# Side-chain recognition between a minibinder and a DUF7226 protein

The starting design was a three-helix minibinder of 67 residues, modelled against a DUF7226 domain-containing protein from Chloroflexota, possibly a single domain of it.

Target sequence: MNTLATSDIPQADVLWHVARVPEAIIRGHTTHEAIGAYLGAKGQRQGLYYAQAARVLGLVGEPEADGTVPLTPYGRAFAQYDRSAQSTALRRLLREQEPTRSVLRAIRERGGIDYNGIAGVLRRLAPLAESTARRRAHTAAAWLIAAGLAAWRDGKLVAVSAPSERMGWAVVRRRMDSAAR

Starting design: SEKIDFEKLGDEELFAKLQEFADVVEAAGSKKTVEKAAKKAVELGLFDTKDEFYTGILFFLAFKASQ

Here is the predicted structure of the unmutated complex.
């Protein structure tokens, strides 16, 4: 069952470059080309890939008619955080947003998966050709590893333990969840 | 500073307080300003730790965007 478009499956491999997209925009680098140059990414399409990946994470919106990539309020707040706070936020984002949420679920259910397993998860989420899904499986794995959520063990990507939420936050979370219904 | 019992606040009052902190974070010109906001929110009892503040504000902004 495909619930996502192909553009919702990221293909920008370096998570910490994706995390710098909001700062690029704040500093005036607001088009795909300018973002790519700011990141030092080689290739004409790299700025597009990193902006799309930032959109998948909710940090930016779709480009405006003039090519300007807008920050969301979420992305603006994220850009204000130091690296440690950004790392904490990214771990939570990847746990809770597709496609990495579904990849992590598959890892836990199967006790680890290889690249073909990841590609299968991605193809269930979006209408990807097999070769495209295999290529983007590398991106998904790279993100989970960079966020400290997964590691390679014996040819399989396995889950790594992460700190749990604290109880005090749970009250606020419940109130927001209730209000959303 | 004096702690607030956030469990006794209505949703509107709680979300207004979260919005106040979200506004400070979004307008911050420095990481030190964000850290001060996080410390204040912990002192008030809104969050138990600074890390919970950082993630909680992002979730609140995502929640607001979905309304």
């Amino acid at each position: 069952m495909n619930t996502l478009a192909t553009s919702d499956i990221p293909q920008a491999d370096v998570l910490w470059h994706v995390a710098r997209v909001p700062e690029a925009i704040i500093r005036g680098h607001t088009t795909h080309e300018a973002i790519g140059a700011y990141l030092g990414a080689k290739g004409q399409r790299q700025g597009l890939y990193y902006a799309q990946a930032a959109r998948v994470l909710g940090l930016v919106g779709e480009p405006e008619a003039d090519g300007t990539v807008p920050l969301t309020p979420y992305g603006r707040a994220f850009a204000q955080y130091d690296r440690s706070a950004q790392s904490t936020a990214l771990r939570r984002l990847l746990r809770e947003q597709e496609p990495t949420r579904s990849v992590l679920r598959a890892i836990r259910e199967r006790g680890g998966i290889d690249y073909n397993g990841i590609a299968g998860v991605l193809r269930r989420l979006a209408p990807l050709a097999e070769s495209t899904a295999r290529r983007r499986a590398h991106t998904a794995a790279a993100w989970l590893i960079a966020a400290g959520l997964a590691a390679w063990r014996d040819g399989k990507l396995v889950a790594v333990s992460a700190p749990s939420e604290r109880m005090g936050w749970a009250v606020v979370r419940r109130r927001m969840d209730s209000a959303a219904r | 500073s004096e702690k607030i019992d956030f469990e006794k606040l209505g949703d509107e009052e709680l979300f207004a307080k979260l919005q106040e902190f979200a506004d400070v974070v979004e307008a911050a010109g420095s990481k030190k300003t964000v850290e001060k906001a996080a410390k204040k929110a912990v002192e008030l009892g809104l969050f138990d730790t600074k890390d919970e503040f950082y993630t909680g504000i992002l979730f609140f902004l995502a929640f607001k965007a979905s309304q």

The binder's third helix lay across the target's Tyr74, Tyr81, Trp169 and Met176. Its first helix ran from the target's Arg175 to Pro73 and Ala77, and Arg175 was held by a salt bridge from binder Asp11 and by backbone hydrogen bonds from the preceding loop. Throughout, residues numbered above 67 are the target's, and the others named are the binder's.

Every structure and verdict here reflects how a predictive model saw the interface, and none was measured in a laboratory.

## 1. E26L

Glu26, in the binder's first helix, rested against the target's Pro73. The leucine mutant was superior to the starting design by the score and became the running best. Leu26 kept Pro73 and added Arg76 and Ala77, while binder Asp51 gained a contact with Thr88. A nonpolar side chain probably suited this patch of proline, alanine and arginine methylenes better than a carboxylate did.

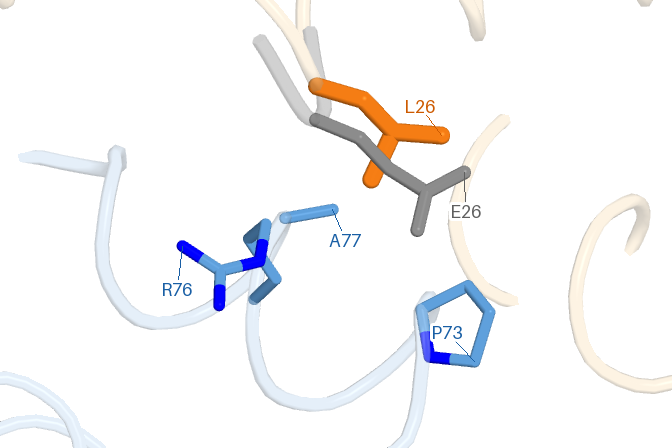
E26L, with the old side chain in gray, the new one in orange, and target residues Pro73, Arg76 and Ala77 in blue. Here and below, any dashes link polar atoms that lie close in one sampled model; only those that persist from model to model count as bonds in the text.

## 2. G10S

Gly10, in the loop before the first helix, hydrogen-bonded through its backbone to the target's Arg175. Serine left the score about level and was not retained. The same bond persisted, as might be expected of an interaction that needs no side chain.

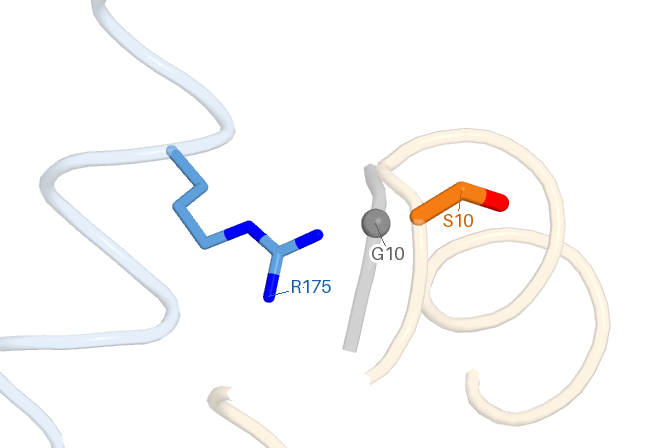
G10S beside the target's Arg175.

## 3. L46N, F59L and A62I

Loop residue Leu46 grazed the target's Gly168, while Phe59 and Ala62 in the third helix met Trp169 and Tyr74, respectively. By the score, this mutant was far inferior to the running best and was dropped. It could not be placed reliably on the target. Isoleucine may have crowded Tyr74, but the effects of the mutations could not be separated.

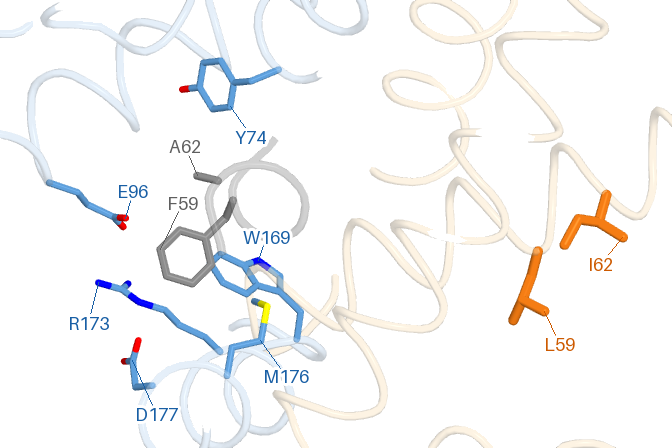
F59L and A62I laid onto the earlier pose, near target residues Tyr74, Trp169 and Met176.

## 4. F6P, G10S and E52D

Phe6 and Gly10 made backbone hydrogen bonds to the target's Arg175, and Glu52 in the third helix lay against Trp169. The combination proved superior by the score, and all three mutations were carried forward. Those contacts survived, while binder Thr55 traded Thr88 for Trp169. Since G10S alone had been neutral, a loop stiffened by proline or a better fit of the shorter acid was a likelier cause, though neither was isolated.

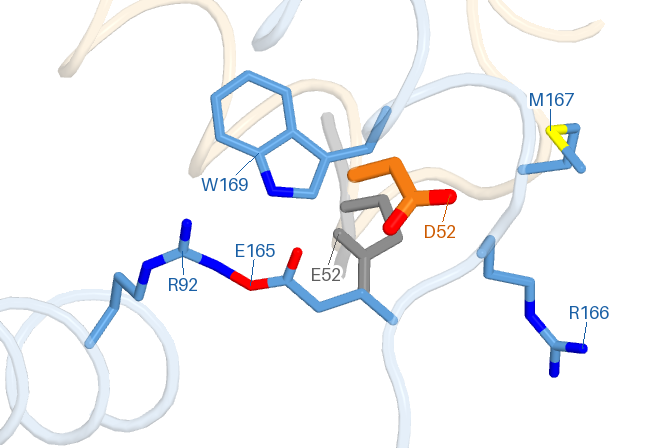
E52D among target residues Arg92, Arg166 and Trp169.

## 5. F15W, L26Q and A28N

Phe15 in the first helix sat against the target's Arg175, Met176 and Ala179. Leu26 covered Pro73, Arg76 and Ala77, and the loop backbone at Ala28 bonded to Gln80. The mutant was far inferior by the score and was set aside, with no dependable binding geometry predicted. Tryptophan may have been too large, or glutamine too polar, but a contribution from Asn28 could not be excluded.

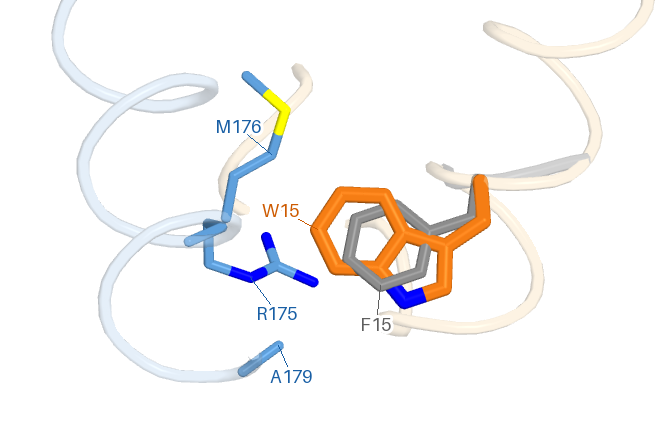
F15W with target residues Arg175, Met176 and Ala179.

## 6. D48M

Asp48, in the loop before the third helix, touched the target's Gly168. The score scarcely distinguished methionine from aspartate, so the running best stood. Met48 made the same contact, suggesting that charge mattered little here.

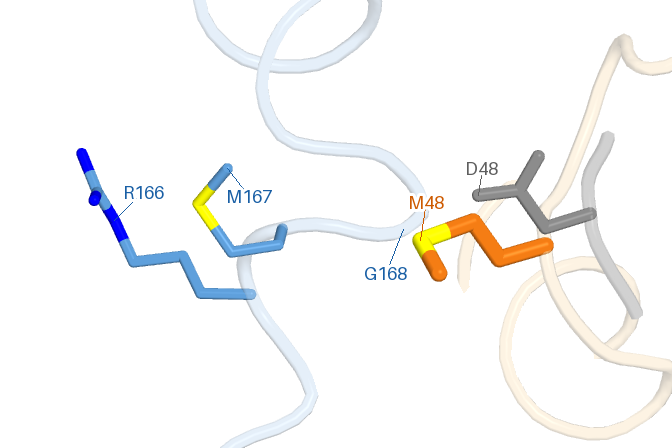
D48M near target residues Arg166, Met167 and Gly168.

## 7. F60V

Phe60 in the third helix pressed against the target's Met176. Valine was far inferior by the score, and phenylalanine stayed. No convincing complex emerged. Aromatic rings pack well against methionine, and the short, branched valine probably could not fill the same space.

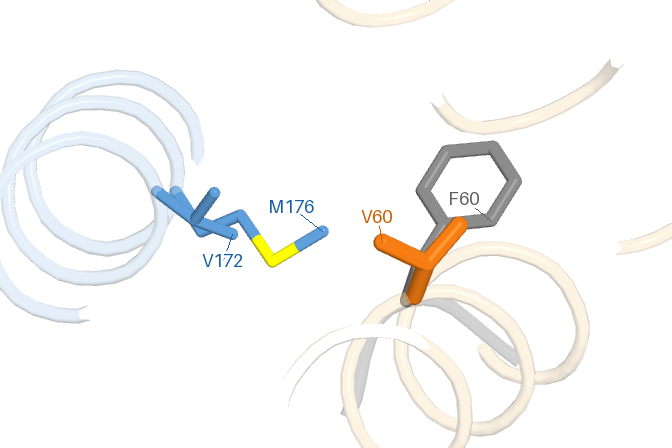
F60V with target residues Val172 and Met176.

## 8. F59V

The neighbouring Phe59 leaned on the target's Trp169. With valine in its place, the mutant was superior by the score and became the running best. Val59 retained Trp169 and also met Arg173 and Met176, perhaps because a smaller side chain let the helix settle more comfortably.

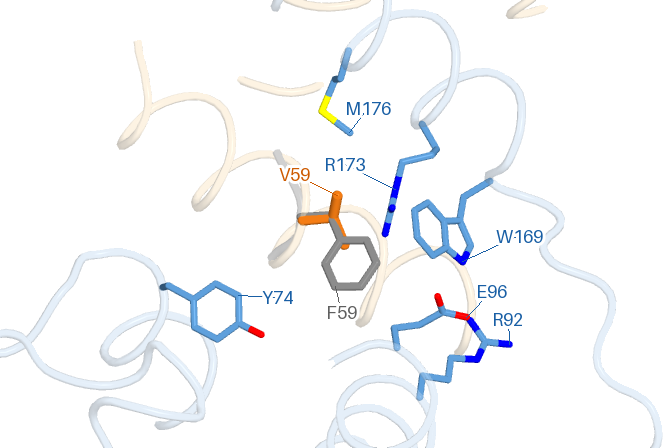
F59V among target residues Glu96, Trp169, Arg173 and Met176.

## 9. L14V, K31F and V59W

Leu14 in the first helix contacted the target's Val172 and Arg175. Lys31 in the second lay along Tyr81 and Asp82 and hydrogen-bonded to the backbone of Ala79, while Val59 touched Trp169, Arg173 and Met176. Together the mutations were superior by the score, and all were kept.

Val14 touched only Arg175, Phe31 exchanged the hydrogen bond for added packing on Ala85, and Trp59 reached Glu96 in place of Met176. Elsewhere, binder Glu7 gained a backbone hydrogen bond to Arg175, and Val34 lost Gln80. The benefit may have come from Phe31 or the extra bond to Arg175, so it did not establish that tryptophan helped.

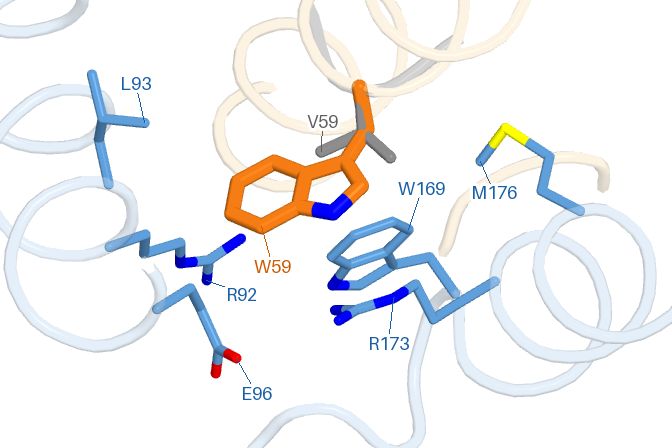
V59W among target residues Glu96, Trp169, Arg173 and Met176.

## 10. F60P

Proline replaced Phe60, the binder's ring against the target's Met176. The result was far inferior by the score and was discarded. Its position on the target was uncertain. Proline lacks a backbone amide hydrogen, so it probably disturbed the third helix as well as removing the aromatic contact.

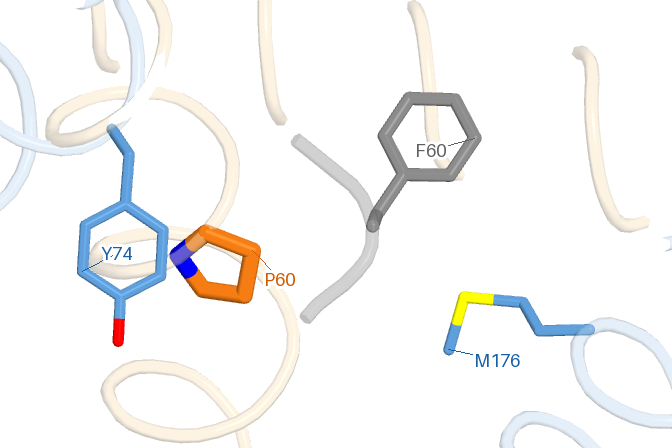
F60P laid onto the earlier pose, with target residues Tyr74 and Met176.

## 11. F47N

Phe47 reached from a binder loop to the target's Trp169. By the score, asparagine was inferior by a wide margin, and the running best was unchanged. The prediction gave no trustworthy arrangement of the chains. A small polar amide was presumably a poor substitute for a ring against the indole.

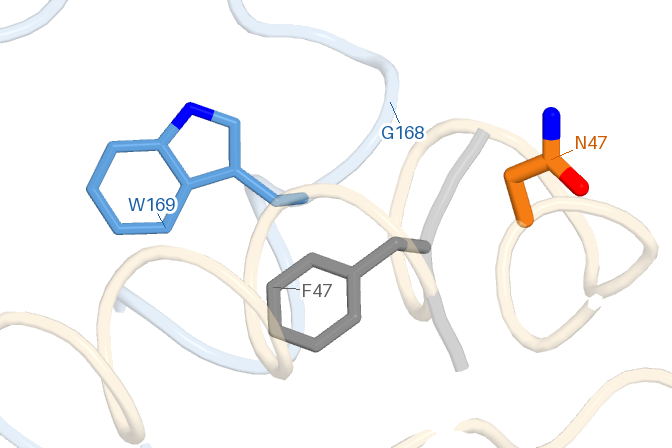
F47N laid onto the earlier pose, with target residues Gly168 and Trp169.

## 12. F63Y

Phe63, late in the third helix, covered the target's Met176, Ala179 and Ala180. Tyrosine was about equivalent by the score and was not adopted. It kept the alanine contacts but lost Met176, suggesting that the site tolerated a hydroxyl without profiting from it.

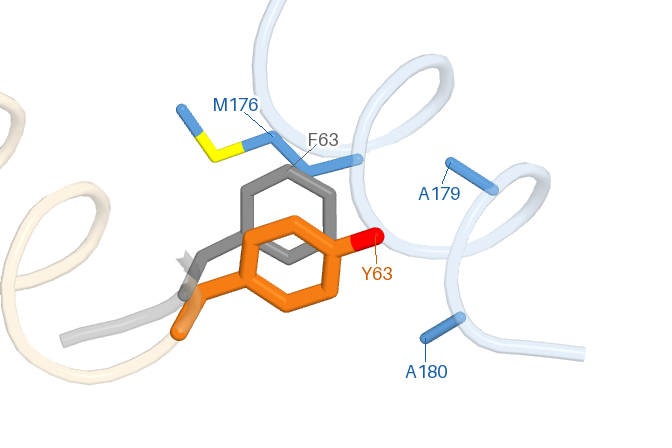
F63Y with target residues Met176, Ala179 and Ala180.

## 13. A28G, D52E and W59A

The backbone of Ala28 bonded to the target's Gln80. Asp52 formed a salt bridge with Arg92 and touched Trp169, and Trp59 lay against Glu96, Trp169 and Arg173. This mutant came out far inferior by the score and went no further.

Gly28 only brushed Gln80, Glu52 met Arg166 and Trp169 without the salt bridge, and Ala59 kept just Trp169. Binder Thr55 regained Thr88, and Phe31 lost Ala85. A loop loosened by glycine was one plausible cause, but this mutant alone could not assign the loss.

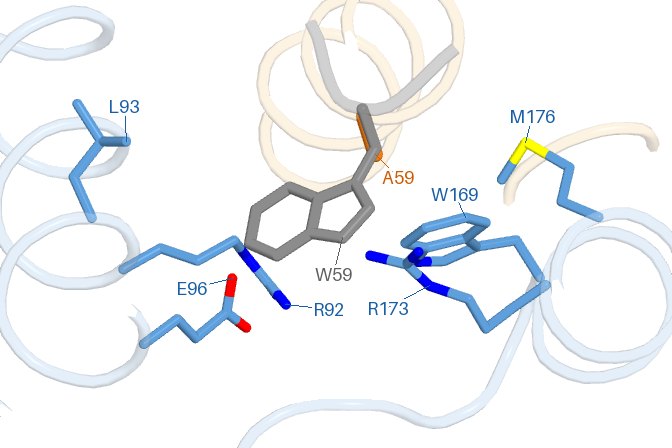
W59A among target residues Glu96, Trp169 and Arg173.

## 14. D52Y

Asp52, paired with the target's Arg92 and resting on Trp169, was changed to tyrosine. The score placed the mutant as far inferior, so aspartate remained. No reliable complex was predicted. The ring may have been too bulky beside the target's loop, and the lost negative charge may also have mattered.

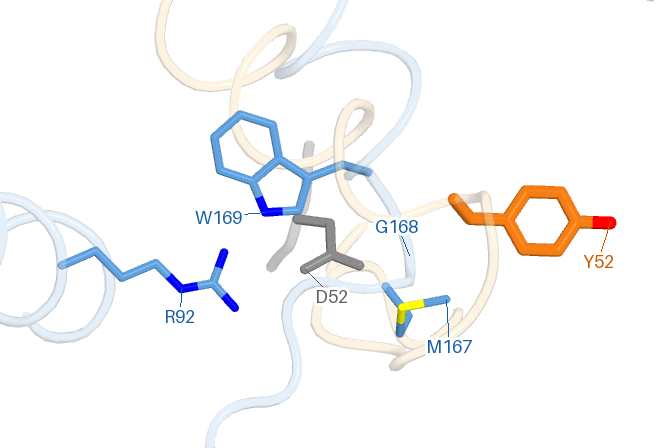
D52Y laid onto the earlier pose, near target residues Arg92, Gly168 and Trp169.

## 15. V25H, D52I and L58W

Val25 in the first helix touched the target's Ala77, and Asp52 engaged Arg92 and Trp169. Leu58 in the third helix nestled among Tyr74, Ala77, Phe78 and Tyr81. Far inferior by the score, the mutant was rejected, and it had no well-defined placement. Tryptophan could have overfilled the leucine's pocket, although either of the other mutations might have been responsible.

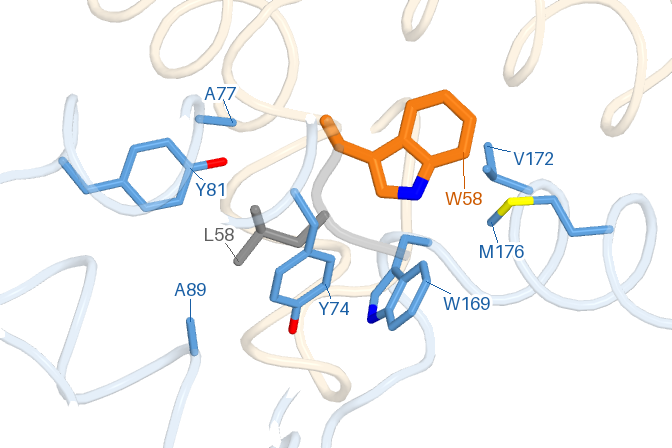
L58W laid onto the earlier pose, near target residues Tyr74, Ala77 and Tyr81.

## 16. W59A

Trp59, in contact with the target's Glu96, Trp169 and Arg173, was changed to alanine on its own. The mutant was superior by the score and became the running best. Ala59 touched only Trp169, while binder Phe31 lost Ala85, Asp51 lost Thr88, and Asp52 lost its salt bridge to Arg92.

These losses did not explain the gain, though relief of crowding would agree with F59V. The result also pointed to A28G, D52E or both as the liability in mutant 13.

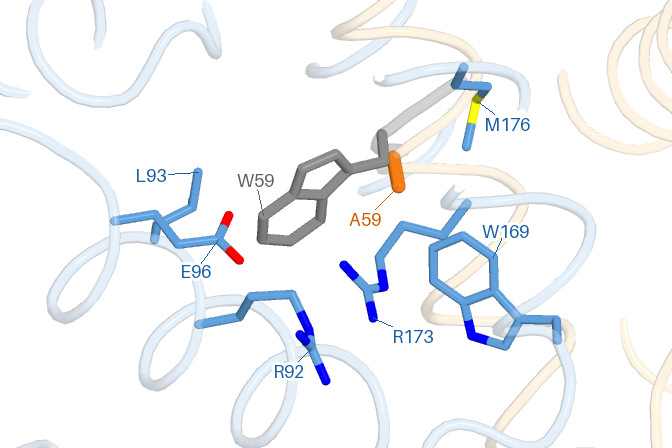
W59A with target residues Arg92, Glu96, Trp169 and Arg173.

## The resulting design and the target's preferences

Mutant 16 was the best overall and far superior to the starting design by the score, with a confidently predicted interface. It carried F6P, G10S, L14V, E26L, K31F, E52D and F59A.

Final design: SEKIDPEKLSDEEVFAKLQEFADVVLAAGSFKTVEKAAKKAVELGLFDTKDDFYTGILAFLAFKASQ

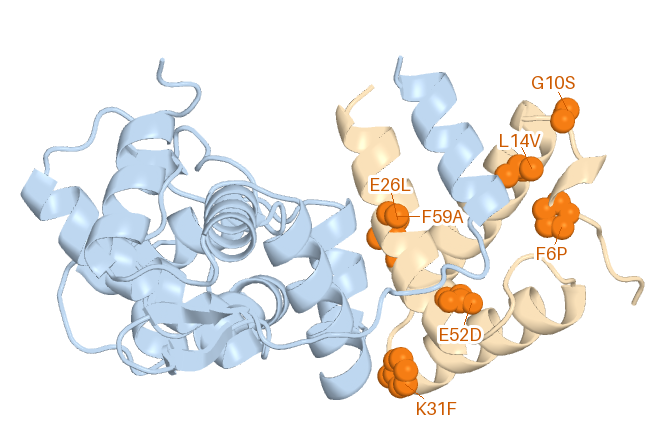
The final complex, with the target in pale blue, the binder in pale orange, and side chains that differ from the start as orange spheres.

The predictions favored a largely nonpolar binding face. Single mutations supported leucine at binder position 26 against the target's Pro73, Arg76 and Ala77, and phenylalanine at 47 and 60 against Trp169 and Met176, respectively. Binder Phe15, Tyr54, Leu58 and an aromatic ring at 63 extended that face, though the evidence for them came mainly from modelled contacts. Polar anchors lay around it: Asp11 and the preceding loop backbone held the target's Arg175, and the backbones of Ala28 and Tyr54 held Gln80 and Tyr81.

The predictions also favored a small side chain at 59, and the best designs had aspartate at 52, even without its salt bridge. Positions 10 and 48 tolerated the substitutions tried. The changes to avoid were loss of the ring at 47 or 60, proline within the third helix, and bulky aromatics at 52 or 59. Enlarging 15, 58 or 62, or replacing Ala28, was suspect too, but was tested only alongside other mutations.